Q: The target is bacterial ketosteroid isomerase: MTQRYNTPQEAEDAFYDALEEGDLQQLLSVWAEADDICCMLPMYPLLQGRQGVTDVFTQLFSQGHGVALAISHLSWIQTDDIAIHQVEETIQVLPADTPPPPPFYGTNIYRKDNTGWRLIVHQNAPTPPPPPPEFVMPE

The starting nanobody, numbered sequentially: EVQLVESGGGVVQPGGSLRLSCVASRIIFSFYDMAWYRQTPGNQRDWLATINYNEETQYADSVKGRFTVSRDNAKNTVYLQMNSLRPEDTALYYCRDKSRGYWGQGTLVTVSS

Predicted starting complex, target first:
């Protein structure tokens, strides 16, 4: 443990920056050193604990580079020691004129302990299904 | 190439106010989170405030009630209104486009007693 995150937003910045850089050691330092952490991705079983999280991101970085994600916050909930961020994650494409894929919905949960704020849950939701043909809400 | 340019920094007495601006080029500003950070020498950047596309805001405890973030999407500009400034607010202030991960070059604020 090499860095203290004084806010959940700084832990979140470190998480997405480490993802973009493909820096496994930095990425794992953002996660709490606890058994109750988990990463939940679409179409995968629950990946729990430090080993589960490590395995996911080791595989993601196996191509030798990270994943650049832009995030937009849909909502924030924060107590003294828990923060919940509802986000949309969009894969940043290269080059910039390429249409981006649809975003994933995400829930990130951070917990404050005596070492600062740490990520305890990273969950992505799958792309929503198309609405039924007869259910279109006009704006 | 996306660029973020901060301005509005300067020297102010304790209790004073400043308004910082950050102008973004070449993006559709209205769909992205924008955030403000500050940094003192030898330290990491500290998050201060975020404003989302619906203009909902969140603040660090150290600045809540004194700083206000806002945006003018027609001008691709985000603002930080800083009131009741203290000597510990002396820092280099950065904005960040969280949709693309870019940082500006910073604008210096000095609160001198």
């Amino acid at each position: 443990m090499t860095q203290r995150y004084n806010t959940p937003q700084e832990a979140e910045d470190a998480f997405y920056d480490a993802l973009e850089e493909g820096d496994l050691q930095q990425l794992l330092s953002v996660w709490a050193e606890a058994d109750d952490i988990c990463c939940m991705l679409p179409m995968y079983p629950l990946l729990q604990g430090r080993q589960g999280v490590t395995d996911v991101f080791t595989q993601l970085f196996s191509q030798g580079h990270g994943v650049a994600l832009a995030i937009s916050h849909l909502s924030w909930i924060q107590t003294d020691d828990i923060a919940i961020h509802q986000v949309e994650e969009t894969i940043q494409v290269l080059p910039a004129d390429t249409p981006p894929p649809p975003p994933f919905y995400g829930t990130n949960i951070y917990r404050k302990d005596n070492t600062g704020w740490r990520l305890i849950v990273h969950q992505n939701a799958p792309t929503p299904p198309p609405p039924p043909p007869e259910f279109v809400m006009p704006e | 190439e996306v660029q973020l340019v901060e301005s509005g920094g300067g020297v102010v007495q304790p209790g004073g106010s400043l308004r910082l601006s950050c102008v973004a080029s070449r993006i559709i500003f209205s769909f992205y989170d924008m955030a403000w950070y500050r940094q003192t020498p030898g330290n990491q950047r500290d998050w201060l405030a975020t404003i989302n596309y619906n203009e909902e805001t969140q603040y660090a405890d150290s600045v809540k009630g004194r700083f206000t973030v806002s945006r003018d999407n027609a001008k691709n500009t985000v603002y930080l209104q800083m009131n009741s400034l203290r000597p510990e607010d002396t820092a280099l202030y950065y904005c960040r486009d969280k949709s693309r991960g870019y940082w500006g070059q910073g604008t210096l604020v000095t609160v001198s007693s």

A: Structures and binding effects here are model predictions, not experimental findings.

Q: Framework-adjacent T57 in CDR2 grazes target W76, and R100 in CDR3 grazes target Q92 and A96. Does T57I+R100Y give the target a stronger partner?

A: Yes, a stronger predicted partner, and the new baseline. I57 still only brushes W76, while Y100 packs against Q92 and A96. The ring probably offers a broader surface, though neither swap is isolated.

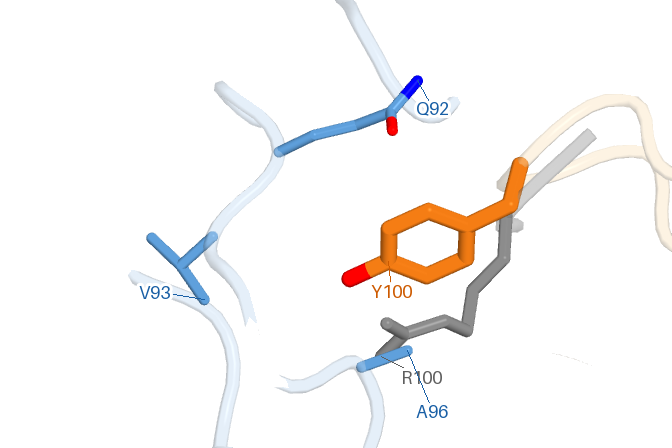
R100Y near target Q92 and A96, with the old side chain gray, the new one orange and target residues blue. The close-ups each come from a single predicted structure, whose polar contacts are dashed; the text counts only contacts that most of the models share.

Q: In CDR3, S99 rests on target A70 and hydrogen-bonds to the I71 backbone; G101 has no steady contact. True or false: S99T+G101R strengthens binding.

A: True, predicted binding improves, and both swaps stay. T99 keeps the backbone bond. R101 lies on target Y16, forms salt bridges with D17 and E20, and bonds to the L69 backbone. A long, positive side chain plausibly suits this acidic helix.

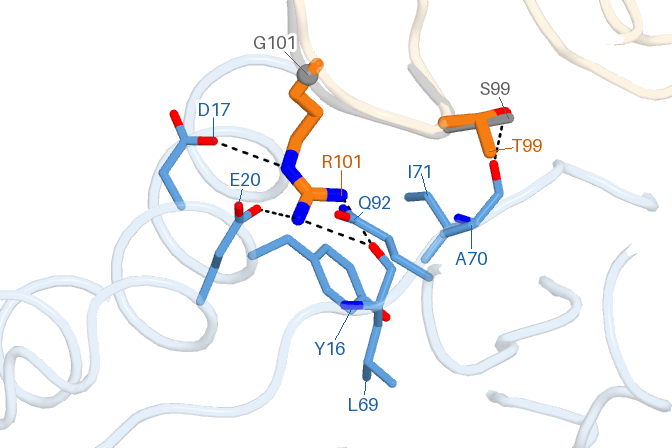
S99T+G101R with target Y16, D17, E20, L69 and I71.

Q: I28 in CDR1 has no steady contact; R96 in CDR3 forms salt bridges with target D13 and D17. Is I28R+R96N an improvement?

A: No, a large predicted regression, with no reliable pose. Short, neutral asparagine cannot replace those salt bridges, a likely cause, although I28R may contribute.

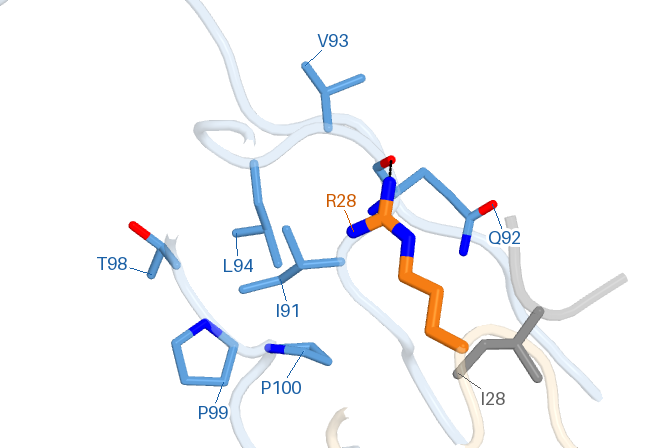
I28R near target Q92, L94 and P99.

Q: In CDR2, E56 brushes target L74 and W76, while Q58 packs on W76 and hydrogen-bonds to it and Q9. Does E56D+Q58L make a stronger partner?

A: No, a roughly equivalent one in the predictions, so the baseline stands. D56 remains peripheral, and L58 keeps the packing without the hydrogen bonds, suggesting those bonds are dispensable.

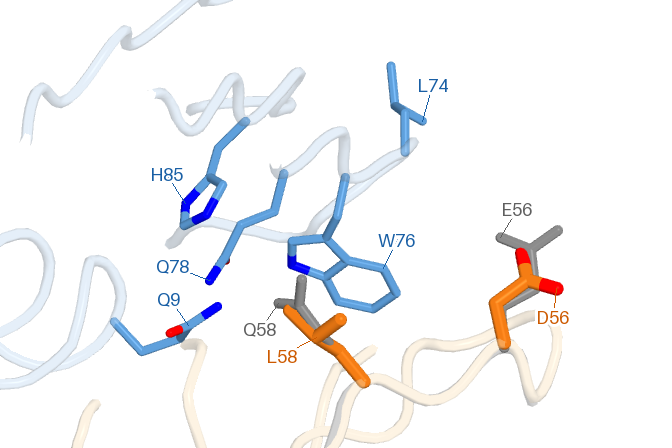
E56D+Q58L with target Q9, L74 and W76.

Q: R26 and Y32 in CDR1 lack steady contacts, and T99 bonds to the target's I71 backbone. True or false: R26W+Y32R+T99M strengthens binding.

A: False; predicted binding weakens. W26 meets target A96, R32 grazes S72 and M99 packs on A70. However, the I71 bond disappears, as does binder R101's bond to L69. Losing the hydroxyl that serine and threonine share may unsettle CDR3.

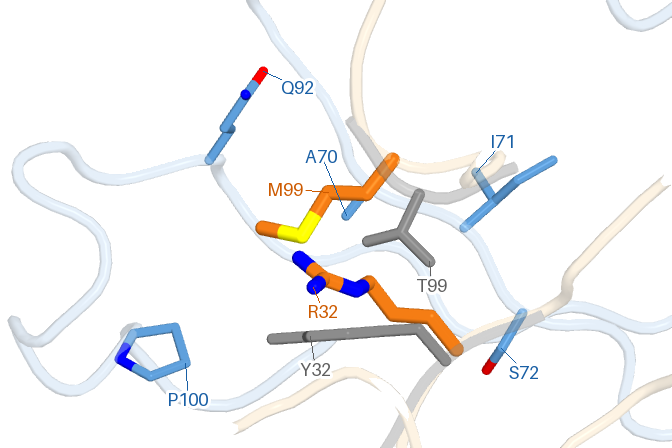
Y32R+T99M with target A70, I71 and S72.

Q: I57 skims target W76, and Y100 packs on target Q92. Does I57P+Y100G improve binding?

A: No, it is predicted to be far worse, with no convincing placement. Proline could distort the binder's strand, while glycine removes a ring and may loosen CDR3. Either could be responsible.

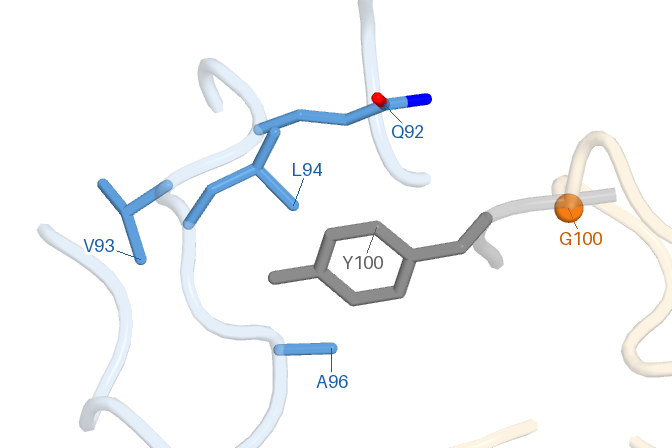
Y100G overlaid on the earlier pose, near target Q92 and A96.

Q: I27 in CDR1 has no steady contact, while R101 engages target Y16, D17, E20 and L69. Does I27K+R101A yield a stronger partner?

A: No, a weaker predicted one. K27 finds no partner, and A101 merely brushes target Q92. Binder Y53 and Q58 also lose contacts. Giving up arginine's salt bridges and packing is the likeliest cost.

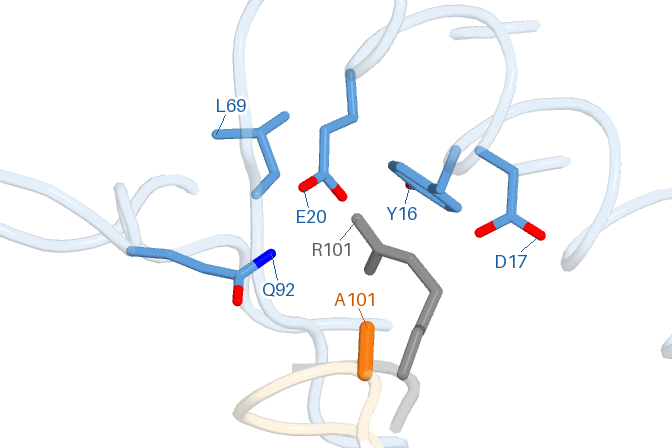
R101A with target Y16, D17, E20 and Q92.

Q: D33 in CDR1 packs on target S72 and hydrogen-bonds to H73's side chain and backbone; E56 grazes L74 and W76. True or false: D33H+E56L strengthens binding.

A: False; modelled binding gets much weaker, and the pose is uncertain. Aspartate's compact carboxylate may fit H73 in a way a histidine ring cannot, though E56L is not cleared.

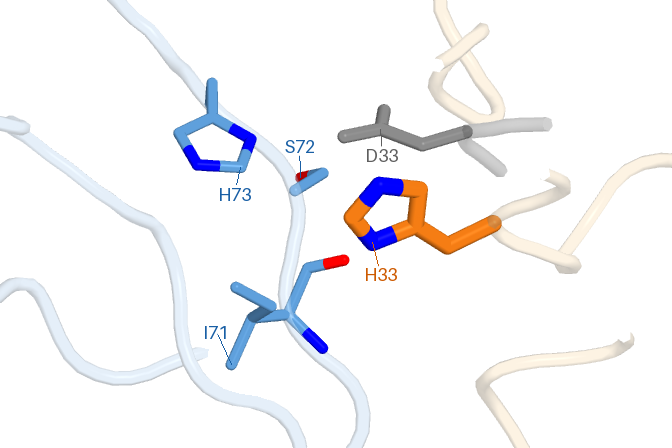
D33H beside target I71, S72 and H73.

Q: Y100 rests on target Q92, and R101 bridges target D17 and E20. Is Y100D+R101Q an improvement?

A: No, a steep predicted regression without a dependable pose. The swaps remove a ring and a positive charge and add a negative one, which probably suits this acidic surface poorly.

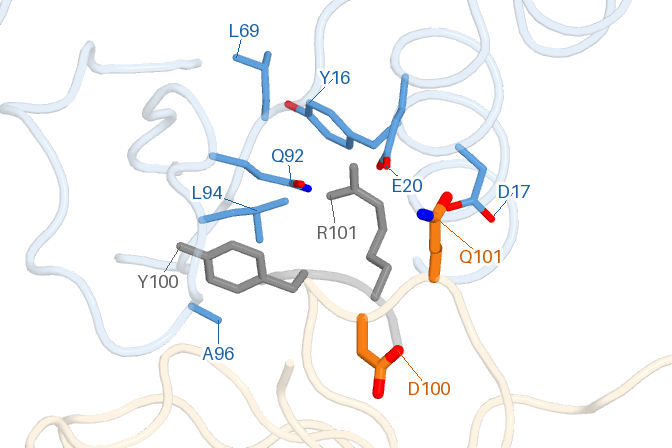
Y100D+R101Q overlaid on the earlier pose, with target D17, E20 and Q92.

Q: Y32 has no steady contact, D33 holds target H73, and Y100 meets target Q92. Does Y32T+D33E+Y100N make a stronger partner?

A: No, a far weaker one by prediction, with no trustworthy pose. Glutamate keeps the charge but may be too long for the H73 bonds. The lost tyrosines could matter too.

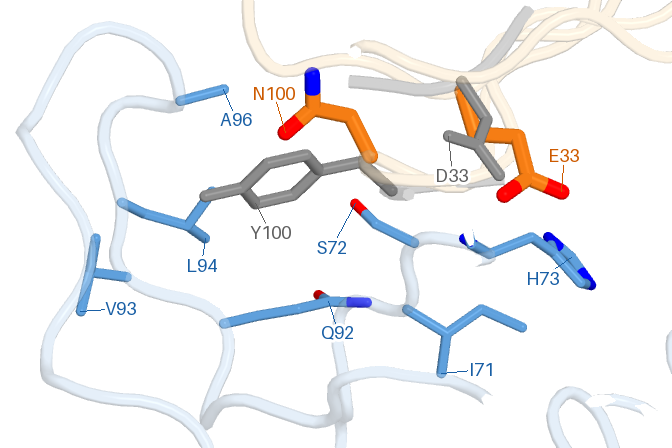
D33E+Y100N overlaid on the earlier pose, with target S72, H73 and Q92.

Q: Y100 contacts target Q92, while R101 lies on target Y16 and pairs with D17 and E20. True or false: Y100W+R101Y strengthens binding.

A: False; predicted binding falls sharply, and no pose is secure. Tyrosine cannot form salt bridges. Since alanine at 101 still allowed a pose, the added bulk may also interfere.

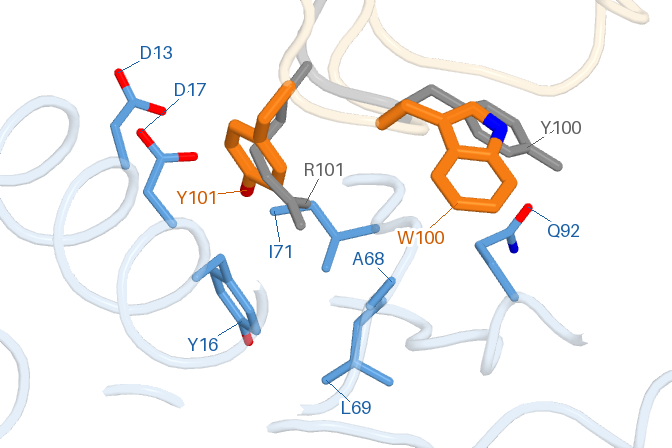
Y100W+R101Y with target Y16, D17 and Q92.

Q: Y32 lacks a steady contact; N52 in CDR2 bonds to the target's H73 backbone and packs on W76. Does Y32K+N52R improve binding?

A: No, a predicted regression. K32 touches target S72 and forms a salt bridge with E88, and R52 adds contacts with L74. But binder Y53 loses its L74 packing and Q58 its W76 bond, so arginine may crowd its neighbors.

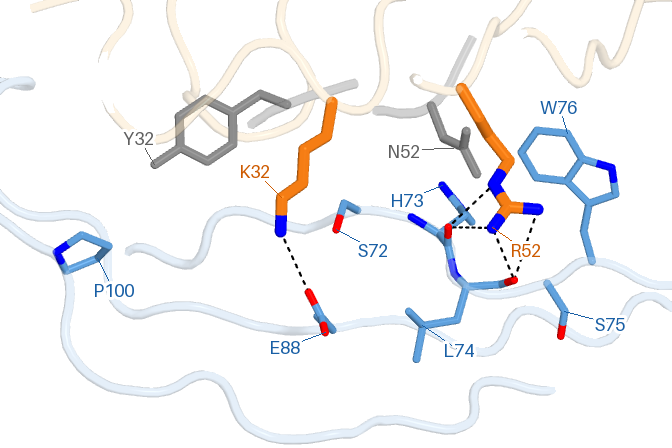
Y32K+N52R with target H73, L74, W76 and E88.

Q: N54 in CDR2 has no steady contact, and Q58 bonds to target Q9 and W76. K98 in CDR3 packs on target H73 and forms salt bridges with E12 and D13. Does N54K+Q58M+K98I give a stronger partner?

A: Yes, a stronger predicted one, which becomes the baseline. K54 bonds to the target's L74 backbone, M58 packs on W76, and I98 lightly touches Q9, D13, I71 and H73. Lysine 98 may have paid for its salt bridges by shedding water, but no swap earns individual credit.

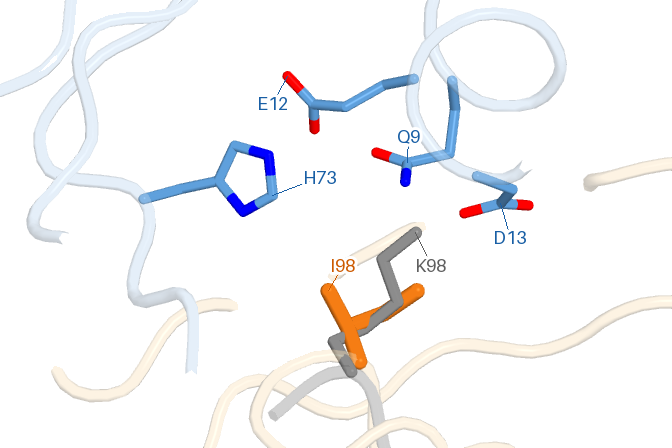
K98I with target Q9, E12, D13 and H73.

Q: D33 bonds to target H73, and R101 pairs with target D17 and E20. True or false: D33T+R101E strengthens binding.

A: False; computed binding is far weaker, and the nanobody sits differently. T33 grazes target P101, and E101 rests on H65. Charge repulsion from D17 and E20, plus the lost H73 bonds, probably disfavors the original pose.

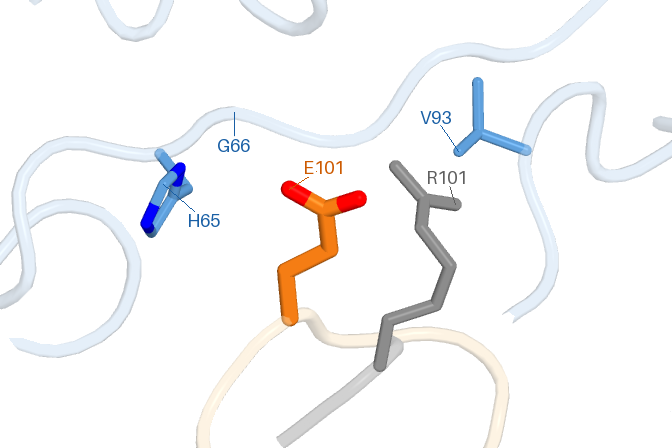
R101E near target H65, G66 and V93, with the old binder overlaid on the new pose.

Q: I28 and Y32 in CDR1 make no steady target contacts. Is I28P+Y32S an improvement?

A: Yes, a predicted improvement, and both are kept. Neither new residue makes steady contact. Binder I98 gains packing on target Q9, while Y53 loses packing on S72. These contacts do not explain the gain; loop shape might.

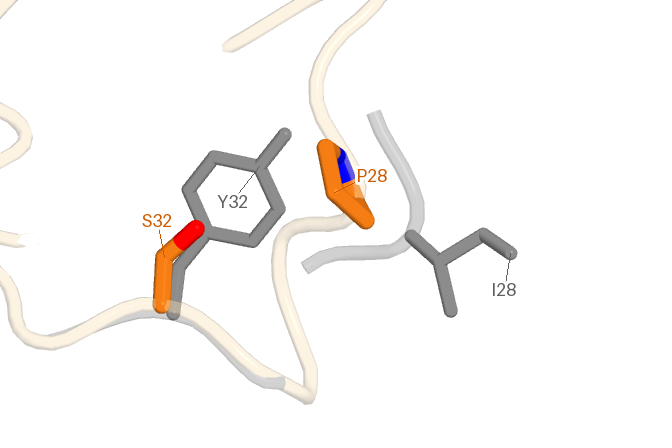
I28P+Y32S, with no target residue close enough to draw.

Q: Which design is best overall, and what does this target want?

A: This one, carrying I28P+Y32S+N54K+T57I+M58 in place of Q58, plus K98I+S99T+R100Y+G101R, is predicted to bind far better than the start: EVQLVESGGGVVQPGGSLRLSCVASRIPFSFSDMAWYRQTPGNQRDWLATINYKEEIMYADSVKGRFTVSRDNAKNTVYLQMNSLRPEDTALYYCRDITYRYWGQGTLVTVSS

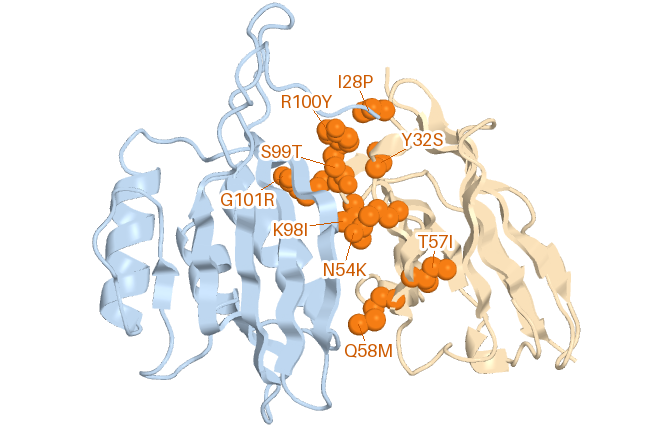
The final complex, with the target pale blue, the binder pale orange and changed side chains as orange spheres.

The predictions favor arginines at binder 96 and 101 facing target D13, D17 and E20. Along the target's strand, they favor aspartate at 33 for H73, a small hydroxyl at 99 for I71, and tyrosine at 100 against A70 and Q92. Around target L74 and W76, they favor N52, Y53 and K54, with nonpolar side chains accepted at 58. Framework Y37, Q44 and W47 also contact the target but are never varied.

Designs fare worse in the predictions when they replace D33, R96, Y100 or R101, or enlarge 52 or 99, although these swaps always come with others. Extra salt bridges alone are no guarantee: the best design gives up those at 98.